The starting design is an antibody Fv against a transposase IS110-like N-terminal domain-containing protein from an unclassified Hymenobacter. It sits across a mostly helical face, with the heavy chain (HC) making most of the contacts and the light chain (LC) alongside.

Target: MRAASPLTPLKYVVGIDIAKDTFVACFGHIDTSQHLSFGKETTFANTLAGFTALLVWTAKQQVVAAPQWFVVEATGVYYEELAYFLADNAQALSVLLPNKVKHFA

Starting design: VH: EVKLVESGGGLVAPGGSLKLSCAASGFTLSDYAMSWVRQTPEKRLEWVAYINAVVFSAYYPDTVKGRFTISRDNAKNTLYLQMSSLKSEDTAIYYCIRIYRFIFYWGQGTTLTVSS VL: DVLMTQTPLSLPVSLGDQASISCRSSQTALEIFGIYSLEWYLQKPGQSPKLLIYRASTLESGVPDRFSGSGSGTDFTLKISRVEAEDLGVYYCFQSDRGQFTFGGGTKLEIK

Numbering runs sequentially along each chain, and residues without an HC or LC label belong to the target. CDR-H1 rests on L48, while CDR-H2 hydrogen-bonds to the stretch from D88 to A90. CDR-H3 covers Y84, pairs with E81 and meets D88 through its backbone. CDR-L1 lies against Y79, E80 and A83. All structures and outcomes here are computed, and none has been confirmed by experiment.

## Variant 1

F to I at LC position 33 is predicted to be neutral. Isoleucine keeps Y79 and trades E80 and A83 for V95, suggesting that a ring is not essential here. The starting design remains the running best.

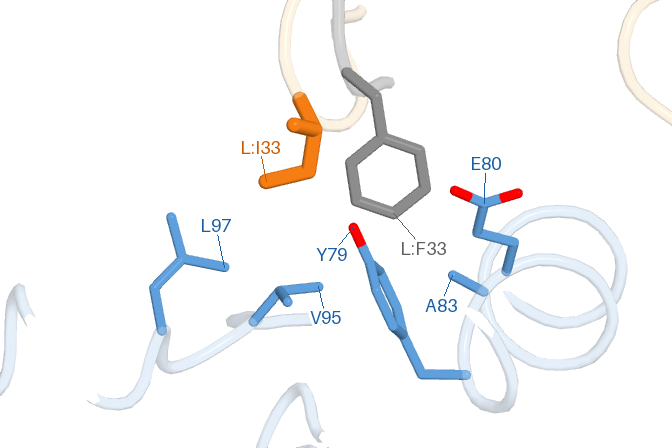
LC F to I at position 33 near Y79, E80, A83 and V95, with the old side chain gray, the new one orange and target residues blue. The close-ups each come from a single predicted structure, whose polar contacts are dashed; only those that persist from model to model count as bonds in the text.

## Variant 2

Y to S at HC position 32, Y to D at HC position 50 and R to N at LC position 98 rank far worse. The original residues touch L48, D88 to A90, and A90, respectively. The variant cannot be placed reliably, so its contacts are unknown. Losing two rings and putting an acid near D88 are plausible costs.

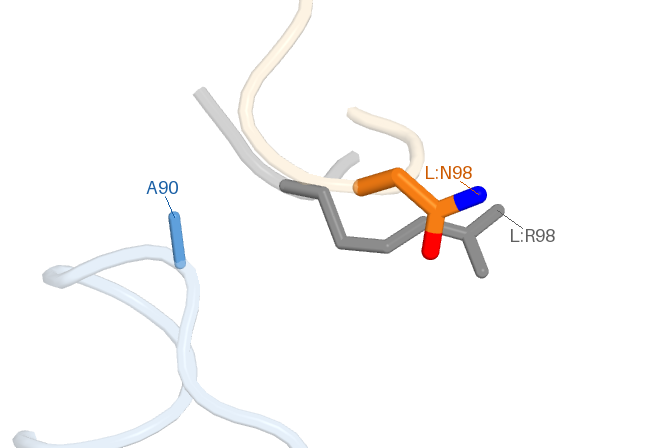
LC R to N at position 98 near A90, overlaid on the earlier design's pose.

## Variant 3

With R to N at HC position 101 and F to Y at HC position 102, predicted affinity is lower. Both backbone hydrogen bonds to D88 survive, and tyrosine covers Y84 and A87 as phenylalanine does. The short, uncharged asparagine loses the E81 salt bridge, a likely cause, though not tested alone.

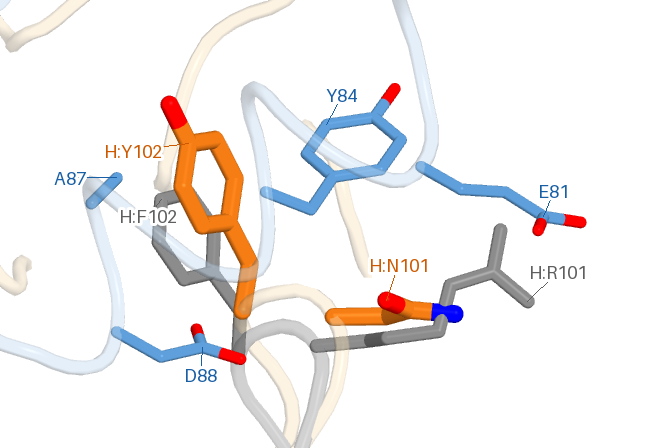
HC R to N at position 101 and F to Y at 102, with E81, Y84, A87 and D88.

## Variant 4

F to N at HC position 56 and F to G at HC position 102 rank better, giving a new running best. Asparagine releases A59, and glycine gives up Y84 and A87 but keeps the backbone bond to D88. HC Y59 now reaches A90, and LC R55 hydrogen-bonds to Y84. Shedding bulk may let neighbouring residues settle closer.

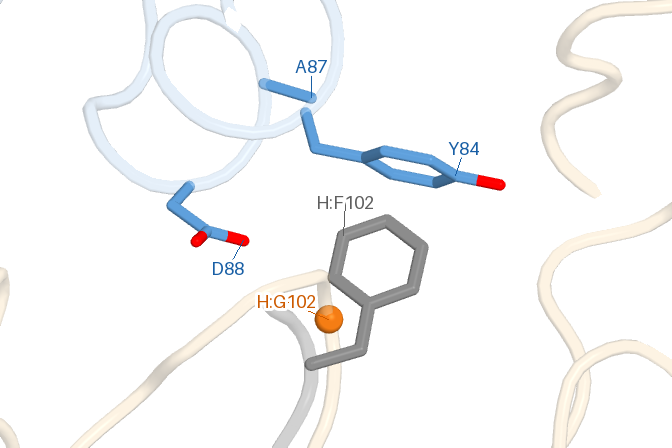
HC F to G at position 102 beside Y84, A87 and D88.

## Variant 5

D to V at HC position 31, R to H at HC position 101 and R to Y at LC position 98 leave the ranking about level and are not kept. Valine adds L48, and tyrosine spreads over A87, Q91 and A92. Histidine turns the E81 salt bridge into a hydrogen bond, perhaps offsetting the added packing.

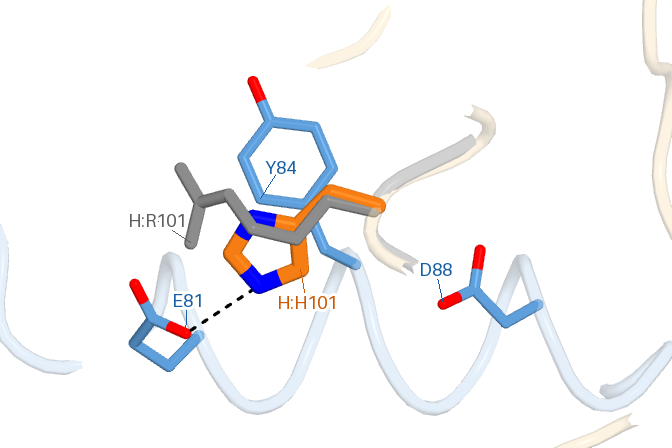
HC R to H at position 101 with E81, Y84 and D88.

## Variant 6

Y to P at HC position 50 is predicted to be strongly deleterious. Tyrosine's hydrogen bonds to the D88 and A90 backbone vanish along with its packing. The Fv shifts, and HC N52 and HC A53 let go of N89. Proline has neither the reach nor a donor, and this position appears to anchor CDR-H2.

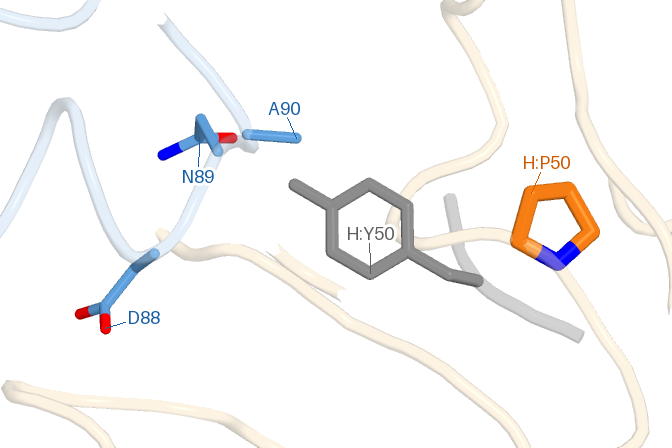
HC Y to P at position 50 facing D88, N89 and A90.

## Variant 7

D to Y at HC position 31 ranks higher and joins the running best. Aspartate touches only T52, whereas tyrosine spans L48, A49 and T52, and HC V54 leaves T52. A broad ring probably suits this largely nonpolar helix surface better than a short acid.

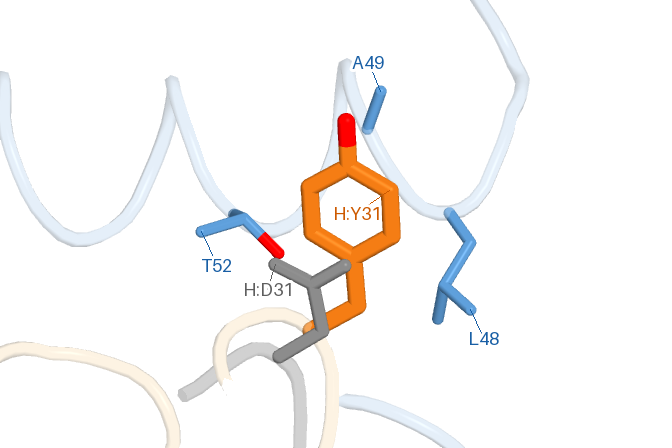
HC D to Y at position 31 over L48, A49 and T52.

## Variant 8

Y to M at HC position 31, Y to D at HC position 32 and F to V at LC position 33 rank far lower. Methionine loses A49, aspartate loses L48, and valine gives up E80, A83 and Y84 while gaining V95. Thinner packing on both helices may explain the drop.

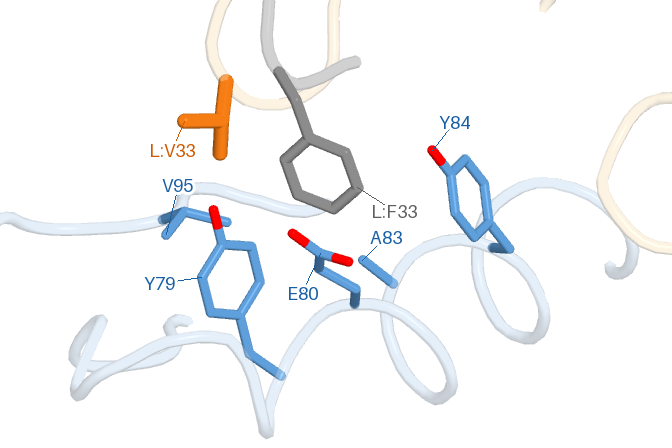
LC F to V at position 33 among Y79, E80, A83, Y84 and V95.

## Variant 9

After A to L at HC position 33, A to I at HC position 53 and F to I at LC position 33, predicted affinity is much lower. HC L33 now presses on D88, which HC I99 loses. HC I53 gains T52 and L55 but drops the backbone bond to N89. The LC mutation, which loses A83, is neutral alone in variant 1, so crowding at the former alanines seems the likelier cause.

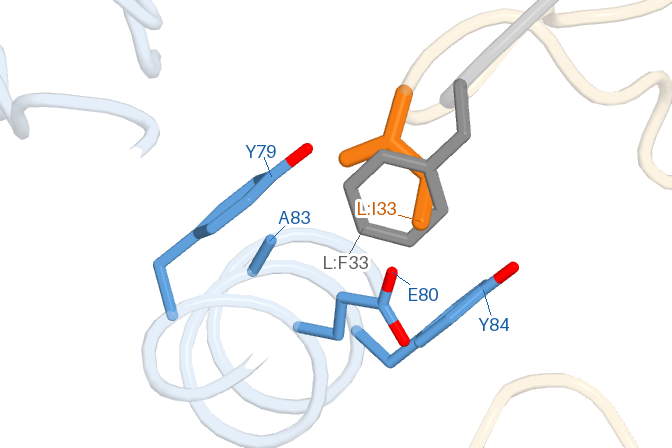
LC F to I at position 33 near Y79, E80, A83 and Y84.

## Variant 10

Y to I at HC position 31, Y to F at HC position 32 and G to D at LC position 99 rank worse. Isoleucine misses A49, phenylalanine retains L48, and LC position 99 still only grazes A90. Reduced helix coverage may contribute, as may adding an acid against an acidic target face.

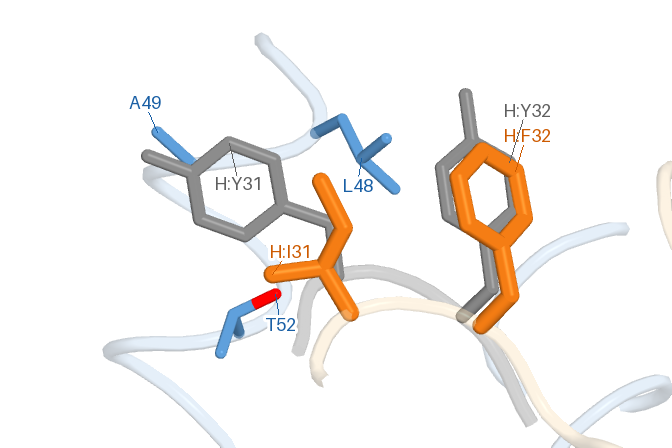
HC Y to I at position 31 and Y to F at 32, with L48, A49 and T52.

## Variant 11

Three LC mutations, F to L at position 33, I to K at position 35 and Q to R at position 100, are together predicted to be beneficial and are carried forward. Leucine preserves phenylalanine's contacts, lysine brushes Y84, and arginine makes no lasting contact. HC Y100 gains L48, and HC R101 gains a salt bridge to E80. The added positive charge may complement the acidic helix.

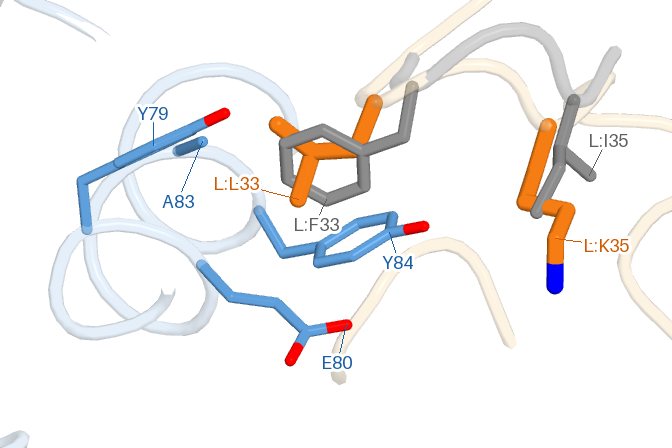
LC F to L at position 33 and I to K at 35, with Y79, E80, A83 and Y84.

## Variant 12

I to Y at HC position 99 ranks lower. Either residue lies against D88, but HC Y100 now loses L48 and a hydrogen bond to E81, and HC R101 loses E80. The larger ring may displace CDR-H3.

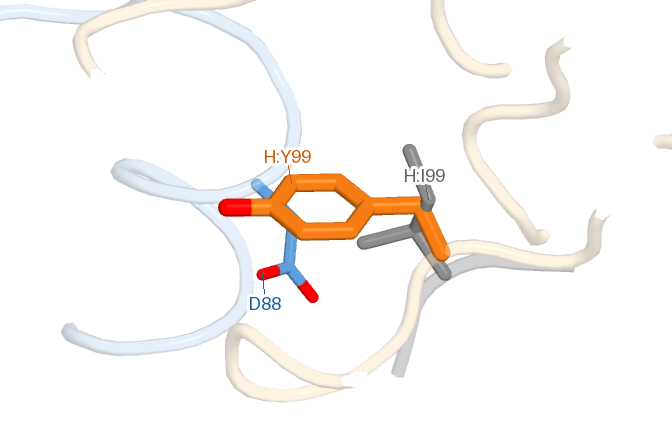
HC I to Y at position 99 beside D88.

## Variant 13

R to L at LC position 98 leaves predicted affinity about the same, and the running best stands. Both side chains cover A87 and A90, so this contact seems not to need a charge.

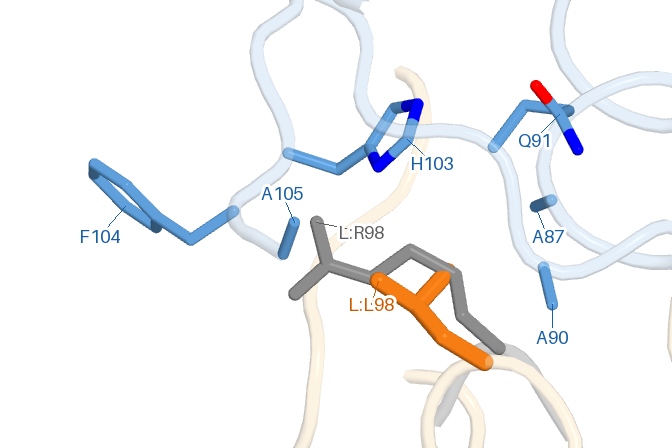
LC R to L at position 98 near A87, A90, F104 and A105.

## Variant 14

G to K at HC position 102 with R to L at LC position 98 is predicted to be neutral, and neither is kept. Lysine retains the backbone bond to D88 and adds packing against Y84, A87 and D88, while leucine matches arginine's contacts. The backbone probably matters most at HC position 102.

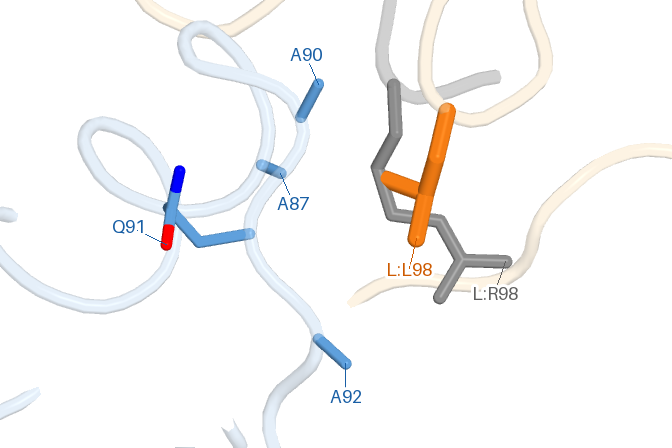
LC R to L at position 98 with A87, A90, Q91 and A92.

## Variant 15

Y to L at HC position 31, K to V at LC position 35 and R to K at LC position 55 rank worse. Leucine loses A49 and valine leaves Y84, although LC K55 preserves the Y84 hydrogen bond. CDR-H3 loses the same contacts as in variant 12. The loss cannot be pinned on one mutation.

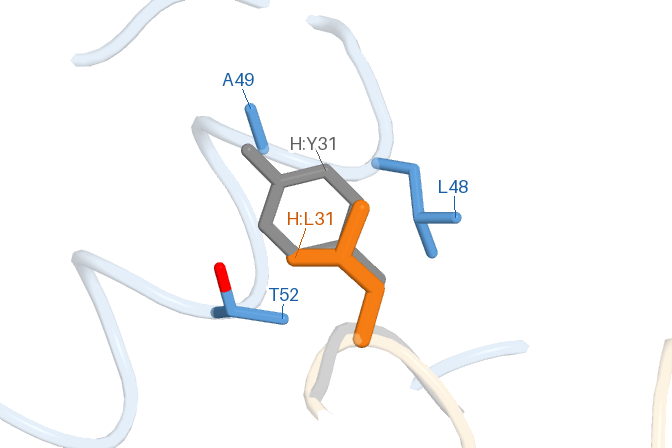
HC Y to L at position 31 over L48, A49 and T52.

## Variant 16

Y to D at HC position 31, N to Q at HC position 52 and I to L at LC position 32 rank about level with the running best, which stays. Aspartate loses A49 and leucine keeps Y84. The longer glutamine adds a hydrogen bond to the N89 backbone, possibly compensating for the missing tyrosine and the same CDR-H3 losses.

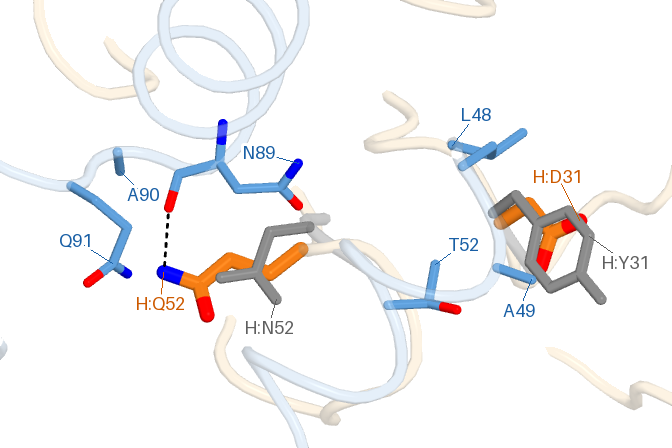
HC Y to D at position 31 and N to Q at 52, with L48, A49, T52 and N89.

## Variant 17

N to L at HC position 52, L to V at LC position 33 and K to W at LC position 35 are predicted to be neutral and are set aside. Leucine keeps N89, valine loses A83, and tryptophan only skims Y84. The CDR-H3 losses recur, so they may not alone explain variants 12 and 15.

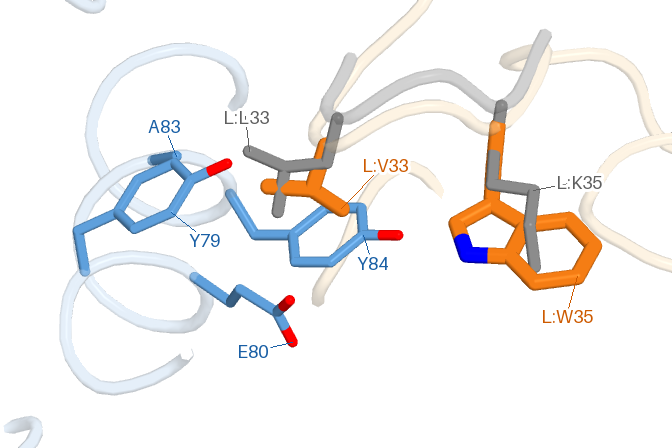
LC L to V at position 33 and K to W at 35, with Y79, E80, A83 and Y84.

## Variant 18

With three HC mutations, L to F at position 29, Y to W at position 50 and V to I at position 54, predicted affinity is higher, and all are kept. Tryptophan maintains the hydrogen bond to the D88 backbone and covers N89 as well as A90. Isoleucine rests on L55 and V56, where valine only grazes V56. Phenylalanine stays off the target. Fuller CDR-H2 packing is a plausible reason.

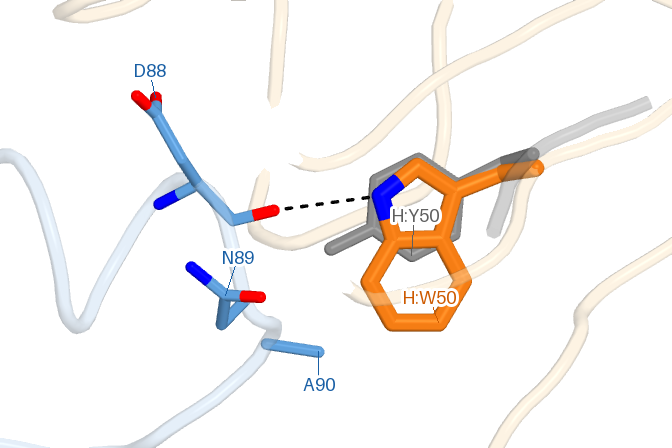
HC Y to W at position 50 facing D88, N89 and A90.

## Final design

Variant 18 is the overall best and ranks far better than the start. It also carries the mutations from variants 4, 7 and 11.

Final sequence: VH: EVKLVESGGGLVAPGGSLKLSCAASGFTFSYYAMSWVRQTPEKRLEWVAWINAIVNSAYYPDTVKGRFTISRDNAKNTLYLQMSSLKSEDTAIYYCIRIYRGIFYWGQGTTLTVSS VL: DVLMTQTPLSLPVSLGDQASISCRSSQTALEILGKYSLEWYLQKPGQSPKLLIYRASTLESGVPDRFSGSGSGTDFTLKISRVEAEDLGVYYCFQSDRGRFTFGGGTKLEIK

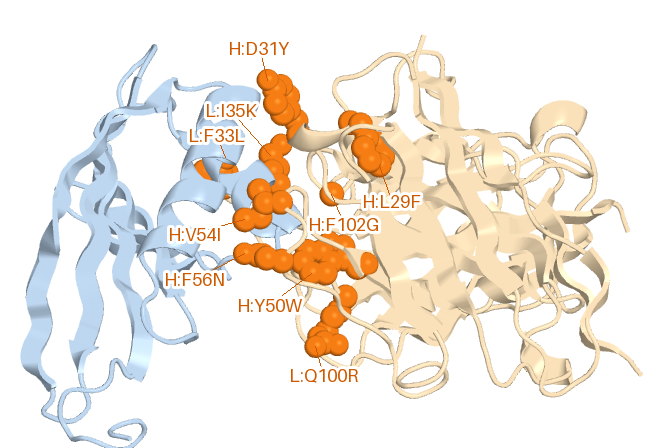
The final complex, with the target pale blue, the binder pale orange and side chains that differ from the start as orange spheres.

The predictions favor a binder anchored on D88 to A90 by an aromatic hydrogen-bond donor, W or Y, at HC position 50, supported by backbone bonds from HC positions 53, 101 and 102. The helix from L48 to V56 suits nonpolar coverage: tyrosine at HC position 31, and probably a ring at HC position 32 and isoleucine at HC position 54. On the acidic helix, the best design pairs HC R101 with E80 and E81, bonds LC R55 to Y84 and lays LC L33 against Y79. LC position 98 is tolerant, and glycine suffices at HC position 102.

The predictions disfavor proline at HC position 50 and tyrosine at HC position 99. Less certainly, because the mutations come in groups, they also argue against acids at HC positions 32 and 50, bulk at HC positions 33 and 53, and a residue at HC position 101 that cannot reach E81.